# Minibinder mutations against an HMA domain

A lone arginine supplied the only positive side chain at the binding site on the target, an HMA domain-containing protein from Pseudomonadota. Every structure and binding effect described here was predicted by computation, not measured.

Target sequence: METLTLKVDGMTCGGCVASVTRVIEALDGVAKVAVSLEQAQVVMEADTAKVDRAQLVQAIEDAGFEAT

Starting binder, 93 residues: SPELEGLPPEIREHLRRMARRMVERMEEARGLSEEEKRRLALRQMEIFKDFLRDHGYPEIGRRIMNRFRRELERSRGRARETLIRFLRRLGLL

Modelled complex:
Amino acid sequence: METLTLKVDGMTCGGCVASVTRVIEALDGVAKVAVSLEQAQVVMEADTAKVDRAQLVQAIEDAGFEAT
Amino acid sequence: SPELEGLPPEIREHLRRMARRMVERMEEARGLSEEEKRRLALRQMEIFKDFLRDHGYPEIGRRIMNRFRRELERSRGRARETLIRFLRRLGLL
């Protein structure tokens, strides 16, 4: 497990936080997801043998936000 | 579309971004089996429903998901085309 941080653009409210949390938590190998509206970021523990940054970015983009 | 009536314009525009992304995901999935495409389409529409719930519109999300499920059942192996047609009927493409 590794700590990963992604920048997330387009979050403006608590509903956005819930949406980003949900799509990240749905990925296998992800735990302890914390989304910060103020810092425009998501932090998580990830098993990098199961999930990579590109999959995390894609999940956030599928929810209608932008990630890097 | 009357299904999206009452949604604020910013929510509707966000749904359009999601719809465009859904189409991209289905295009990337052309090599998958029909069963895999069906599961992908359902997963994407679930994200749509959950977004609406998270923003205070759970009834709209449930109705849209239920209608999509029924249409997907009737399509029998045309998941990509069914999703695109459905999103167009909602006014999102």

That arginine, Arg22, shared a target helix with Gly15, Cys16, Ala18, Ser19 and Val23, and the binder's second helix lay against them. The binder's first helix faced the target's acidic Glu61 and Asp62 and the adjoining Ala63, Gly64 and Phe65. Each candidate carried mutations in the binder and was compared with the parent sequence, the best design up to that point.

## Candidate 1

With p.Arg53Asp/p.Asp54Ile, the predicted stability of the complex was essentially unchanged, and the parent sequence was kept. In helix 2, Asp53 removed a positive charge near target Arg22. Ile54 rested against target Gly15, Ala18 and Arg22 but lost aspartate's hydrogen bonds to Ser19 and salt bridge to Arg22. Gain and loss may have cancelled.

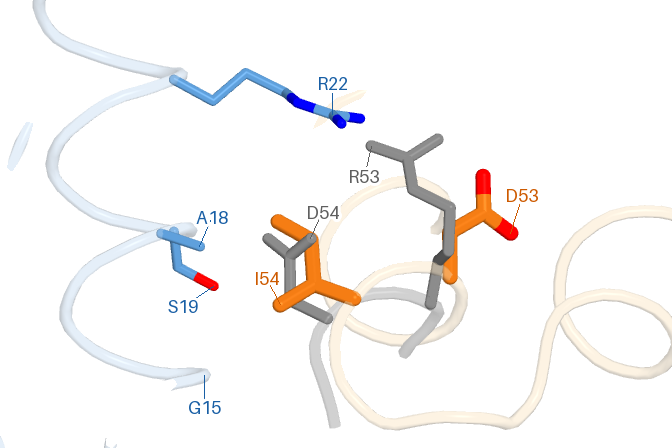
p.Arg53Asp/p.Asp54Ile beside target Gly15, Ala18, Ser19 and Arg22, with old side chains gray, new ones orange and target residues blue. These views use one predicted model apiece and draw its polar contacts as dashes; the text counts only contacts that most of the models share.

## Candidate 2

The pair p.Phe51Met/p.Asp54Gly was predicted to destabilize the complex greatly. Met51 made fuller contact with target Ser19 and Phe65 than phenylalanine had, but Gly54 exchanged all of aspartate's contacts for a backbone hydrogen bond to target Gly15. The missing side chain, along with glycine's tendency to loosen helices, was a plausible cause.

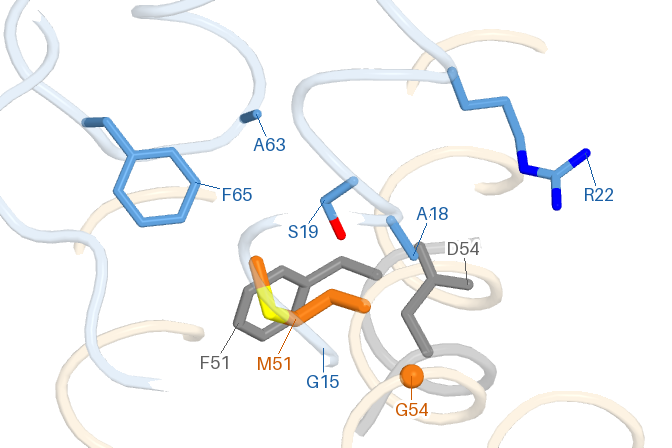
p.Phe51Met/p.Asp54Gly among target Gly15, Ser19, Arg22 and Phe65.

## Candidate 3

For p.Arg21Leu/p.Arg25His/p.Arg53Glu, a large destabilization was predicted. In helix 1, Arg21 and Arg25 had formed salt bridges with target Glu61 and Asp62, respectively. Leu21 only grazed the target, and His25 offered just a hydrogen bond to Asp62. Glu53 scarcely reached target Arg22. Leaving the acidic patch without its positive partners probably mattered.

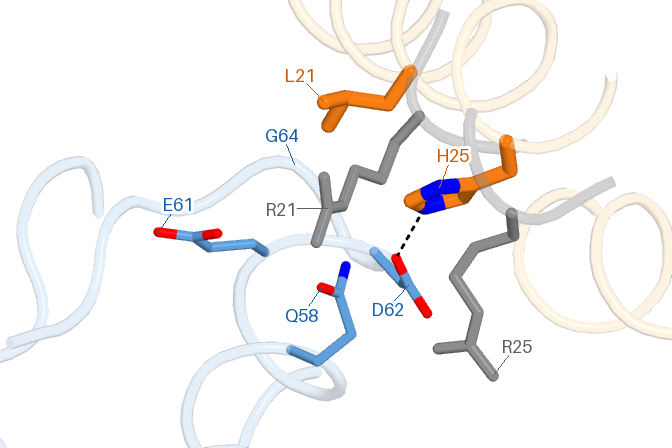
p.Arg21Leu/p.Arg25His opposite target Gln58, Glu61, Asp62 and Gly64.

## Candidate 4

The mutations p.Arg21Val/p.Phe51Met were predicted neither to stabilize nor to destabilize the complex appreciably, and were not kept. Val21 still touched target Glu61, while binder Arg25 took over the salt bridge to it, perhaps compensating for the lost charge. Met51 merely brushed target Ser19. Its tolerance here pointed toward Gly54 as the liability in candidate 2.

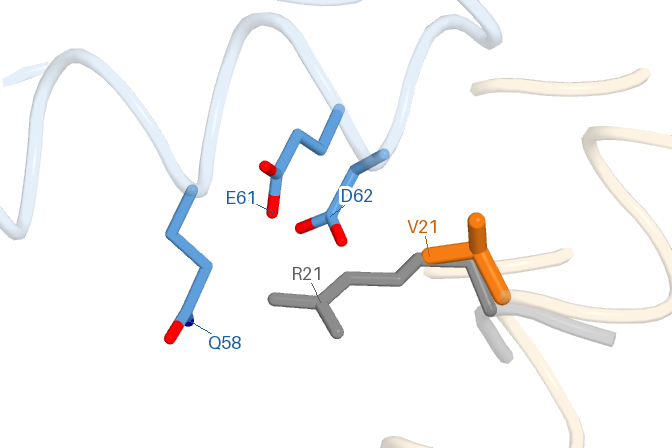
p.Arg21Val near target Gln58, Glu61 and Asp62.

## Candidate 5

Together, p.Arg17Lys/p.Arg21Val/p.Arg25Ile were predicted to destabilize the complex severely. No reliable binding arrangement emerged, so the new contacts were unknown. Arg17 had hydrogen-bonded to the backbone of target Gly64, and unlike candidate 4, this binder had no Arg25 to cover for Arg21.

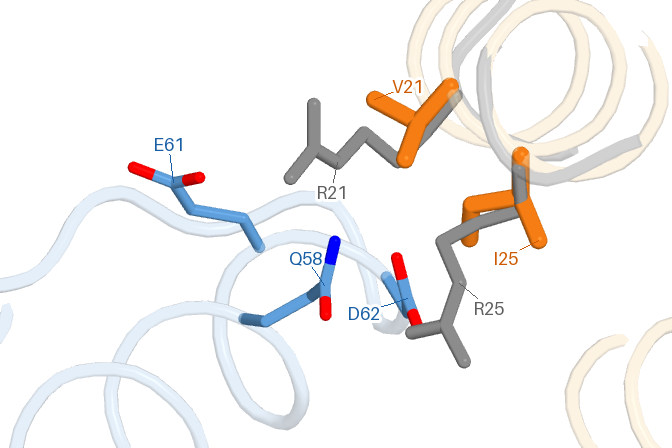
p.Arg21Val/p.Arg25Ile overlaid on the parent's pose, with target Gln58, Glu61 and Asp62.

## Candidate 6

Introducing p.Arg21Lys/p.Arg25Trp/p.Arg53Lys strongly destabilized the modelled complex. Both lysines behaved like the arginines they replaced, Lys21 pairing with target Glu61 and Lys53 keeping a positive charge near target Arg22. Trp25, however, lost the hold on target Gln58 and Asp62, making it the likeliest cause.

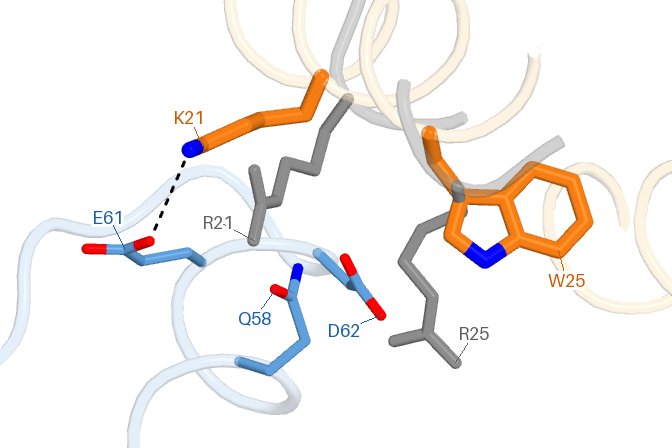
p.Arg21Lys/p.Arg25Trp facing target Gln58, Glu61 and Asp62.

## Candidate 7

The combination p.Arg21Gln/p.Asp54Ser was predicted to destabilize the complex. Gln21 lay against target Glu61 and Asp62 without a salt bridge. Ser54 touched only target Gly15, apparently too short to maintain aspartate's contacts with Ala18, Ser19 and Arg22.

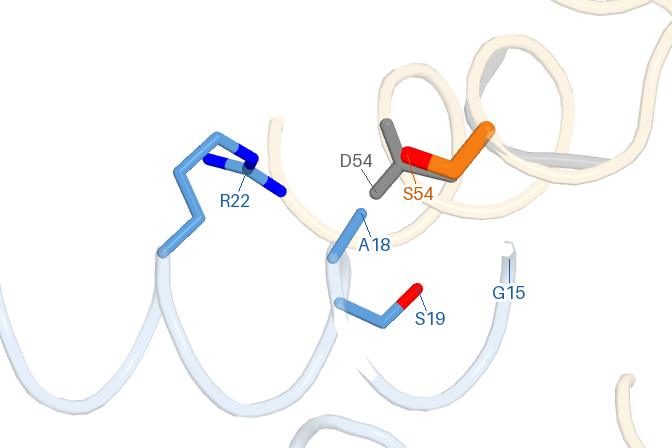
p.Asp54Ser with target Gly15, Ala18, Ser19 and Arg22.

## Candidate 8

The pair p.Asp54Asn/p.Gly91Arg was predicted to stabilize the complex, and this candidate became the parent sequence. Asn54, aspartate's neutral counterpart, still fitted against target Gly15 and Ala18 and hydrogen-bonded to Ser19, though it lost the Ser19 backbone bond and the Arg22 salt bridge. Binder loop position 91 had no lasting target contact before or after. The contacts did not explain the gain.

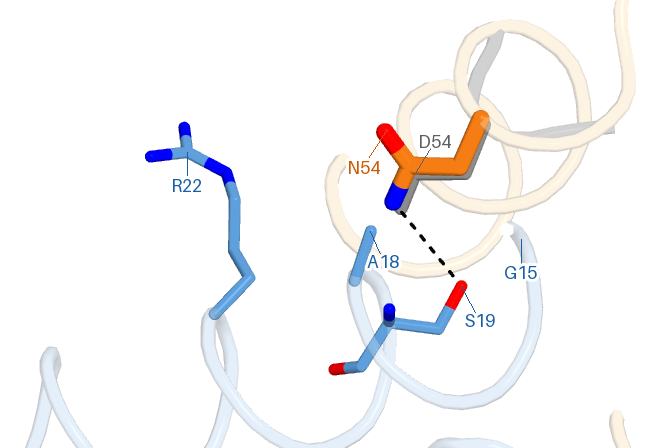
p.Asp54Asn beside target Gly15, Ala18, Ser19 and Arg22.

## Candidate 9

After p.Arg38Lys/p.Arg62Glu/p.Gly77Asp, predicted stability stayed about level, and the parent sequence stood. These binder positions, in helix 2, helix 3 and a loop, made no persistent contact with the target in either form.

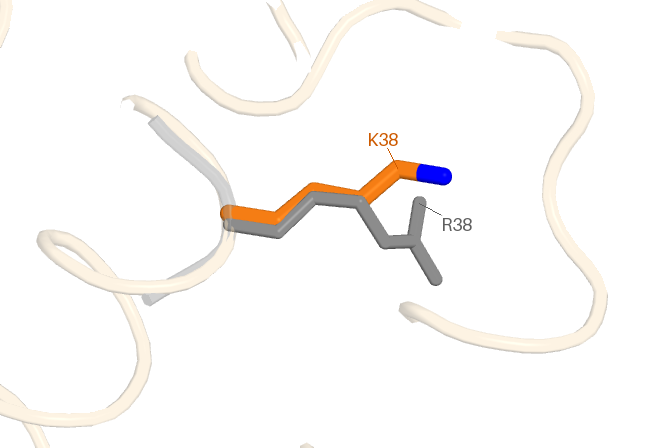
p.Arg38Lys, with no target residue near enough to draw.

## Candidate 10

The set p.Arg17Asn/p.Ile47Ala/p.Asn54Ser was predicted to destabilize the complex sharply. The binder could not be placed with confidence. Side chains had been shortened at three contact points: Arg17 at target Gly64, Ile47 at target Val23, Asp62 and Ala63, and Asn54 around target Ser19. Their separate costs could not be resolved.

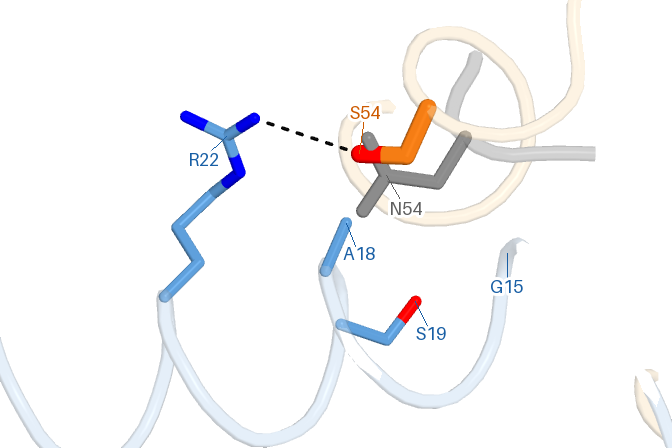
p.Asn54Ser near target Gly15, Ala18, Ser19 and Arg22.

## Candidate 11

With p.Arg25Lys/p.Phe51Val came a large predicted destabilization. Lys25 retained the salt bridge to target Asp62 but lost arginine's links to Gln58 and Glu61, suggesting that the broad guanidinium group offered more than charge. Val51, like phenylalanine, only skimmed the target, although its smaller, branched side chain might have disturbed the binder's own packing.

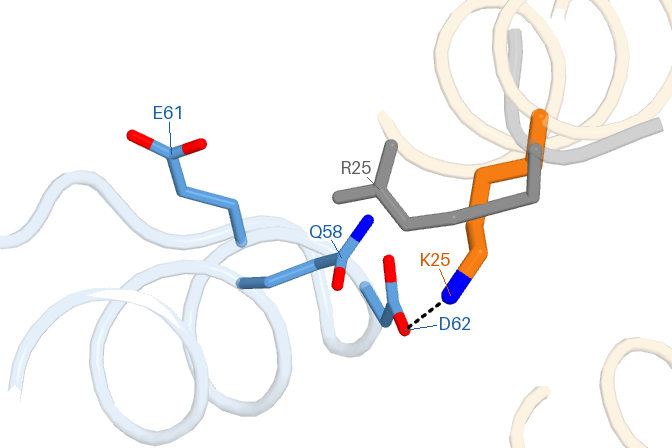
p.Arg25Lys opposite target Gln58, Glu61 and Asp62.

## Candidate 12

The mutations p.His14Phe/p.Gln44Val/p.Asp50Glu were predicted to destabilize the complex heavily, and yielded no trustworthy model of it. In helix 1, His14 had hydrogen-bonded to the backbone of target Ala63, which a phenyl ring cannot do. Gln44 had grazed target Asp62, and Asp50 had paired with target Arg22. Any of the three could have contributed.

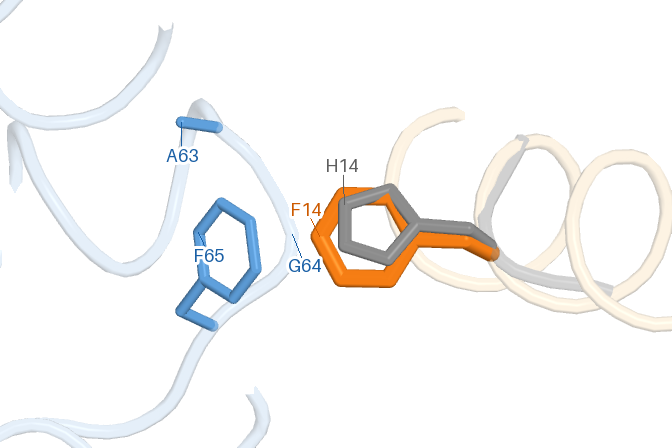
p.His14Phe overlaid on the parent's pose, with target Ala63, Gly64 and Phe65.

## Candidate 13

Combining p.Arg21Asn/p.Asp50Gln greatly destabilized the computed complex. Asn21 hydrogen-bonded to the backbone of target Glu61, and Gln50 still leaned on target Arg22, but neither neutral amide could preserve the former salt bridge. Binder Arg25 also lost its hydrogen bond to target Gln58. Weakening charge pairing on both helices was probably costly.

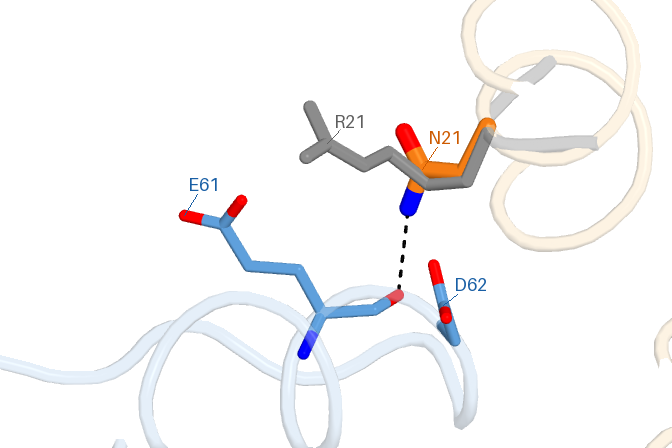
p.Arg21Asn beside target Glu61 and Asp62.

## Candidate 14

The set p.Met18Ile/p.Lys49Arg/p.Arg53Glu was predicted to stabilize the complex and entered the parent sequence. Ile18 touched target Ala63 as methionine had, and position 49 still lacked a steady partner. Glu53 replaced repulsion from target Arg22 with a salt bridge, the most plausible source of the gain. Context seemed to matter, since Glu53 had hardly reached Arg22 in candidate 3, which lacked Arg21 and Arg25.

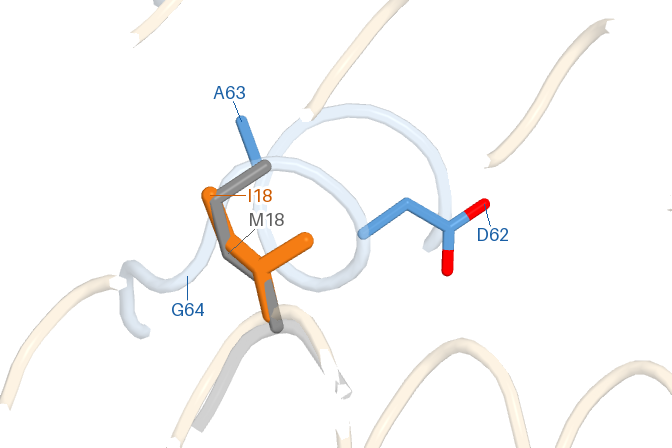
p.Met18Ile near target Asp62, Ala63 and Gly64.

## Candidate 15

For p.Ile18Met/p.Gln44Leu, the prediction was a stabilized complex, and both mutations were carried forward. The restored Met18 stayed against target Ala63. In helix 2, Leu44 settled against target Asp62, where glutamine had made no lasting contact. Binder Arg21 also traded other contacts, including a salt bridge to target Glu66, for salt bridges to Glu61 and Asp62. The added packing and this rearrangement may both have helped.

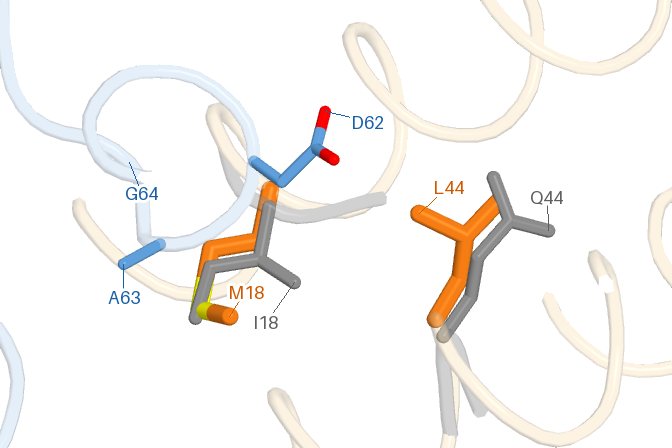
p.Ile18Met/p.Gln44Leu with target Asp62, Ala63 and Gly64.

## Candidate 16

The pair p.Arg25Tyr/p.Asn54Arg was predicted to destabilize the complex severely, leaving the binder's placement uncertain. Tyrosine could not reproduce Arg25's salt bridge to target Asp62. Arginine may also have been too long for Asn54's place against target Gly15 and Ala18, and too positive for nearby Arg22.

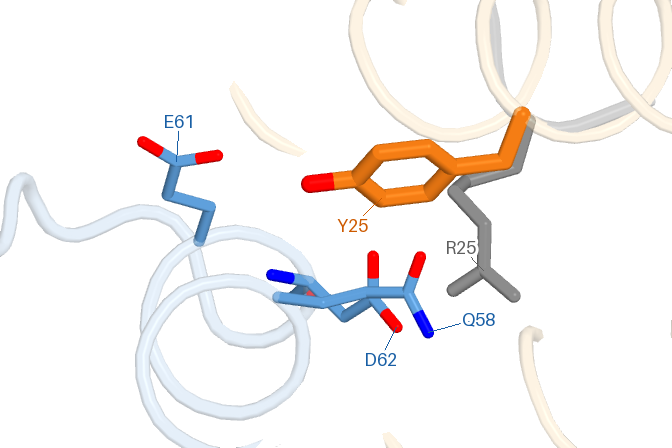
p.Arg25Tyr overlaid on the parent's pose, with target Gln58, Glu61 and Asp62.

## Candidate 17

With p.Ile47Asn/p.Asp50Glu/p.Phe51Tyr, the modelled complex was strongly destabilized. Glu50 preserved the salt bridge to target Arg22, and Tyr51 remained a marginal contact. Asn47 only brushed target Val23, Asp62 and Ala63, where isoleucine had nestled, so lost nonpolar packing was the leading explanation.

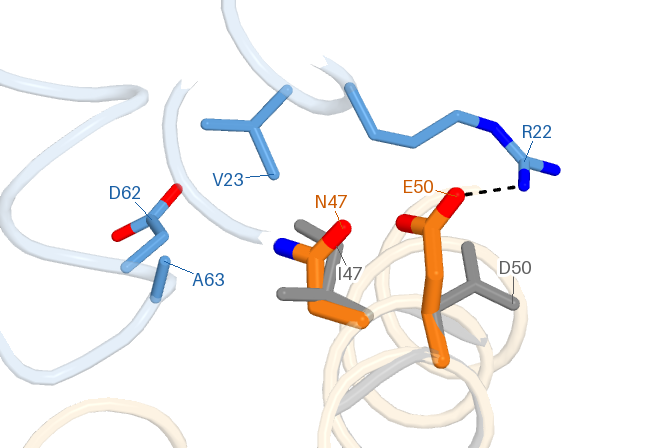
p.Ile47Asn/p.Asp50Glu among target Arg22, Val23, Asp62 and Ala63.

## Candidate 18

The combination p.Met18Tyr/p.Arg25Lys/p.His55Ile was predicted to destabilize the complex greatly. No dependable arrangement was found, so the cause stayed unclear. Binder His55 had covered target Gly15 and Cys16 and hydrogen-bonded to the Cys16 backbone, a bond unavailable to isoleucine's side chain. Tyr18 may have crowded target Ala63, and Lys25 had already lost contacts in candidate 11.

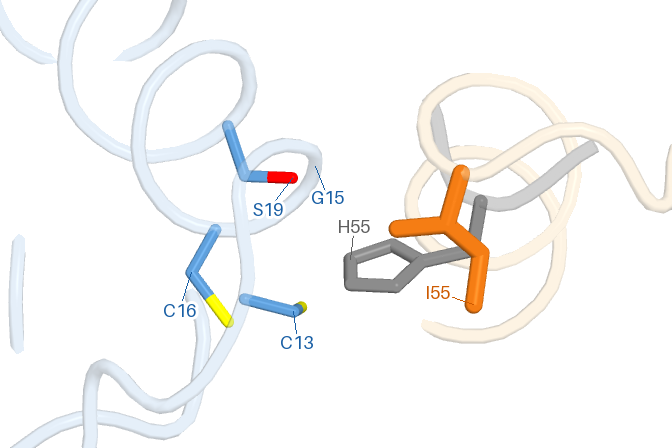
p.His55Ile beside target Cys13, Gly15, Cys16 and Ser19.

## What the target wanted from a binder

Candidate 15 was the best design overall. Relative to the start it carried p.Gln44Leu/p.Lys49Arg/p.Arg53Glu/p.Asp54Asn/p.Gly91Arg, which together were predicted to stabilize the complex greatly, and its interface was modelled with confidence.

Final sequence: SPELEGLPPEIREHLRRMARRMVERMEEARGLSEEEKRRLALRLMEIFRDFLENHGYPEIGRRIMNRFRRELERSRGRARETLIRFLRRLRLL

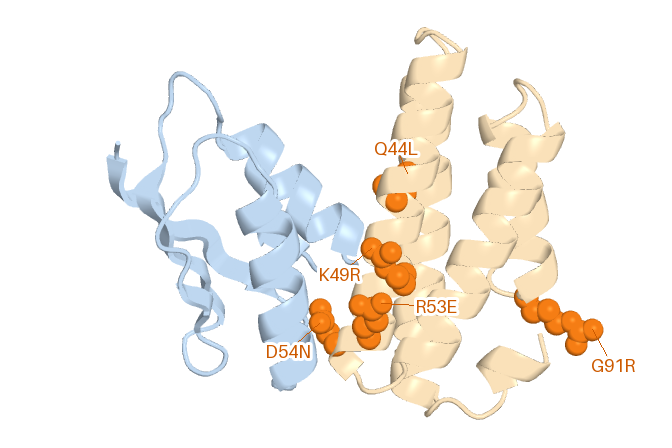
The whole final complex, with the target pale blue, the binder pale orange and side chains differing from the start as orange spheres.

Because mutations always came in groups, preferences at single positions remained inferences. The predictions favored complementary charges on either side of a nonpolar center. Binder Arg25, supported by the more replaceable Arg21, met the target's acidic Glu61 and Asp62 patch, while binder Asp50 and Glu53 paired with target Arg22. Between them, binder Met18, Leu44 and Ile47 covered the surface formed by target Val23, Asp62 and Ala63.

At the edges, the favored design kept binder His14, Arg17 and His55 for hydrogen bonds to the target backbone, and the mid-sized, polar Asn54 for target Ser19. The predictions disfavored combinations that replaced Arg25, even with lysine, made position 47 small or polar, neutralized positions 21 and 50 together, or put glycine, serine or arginine at position 54.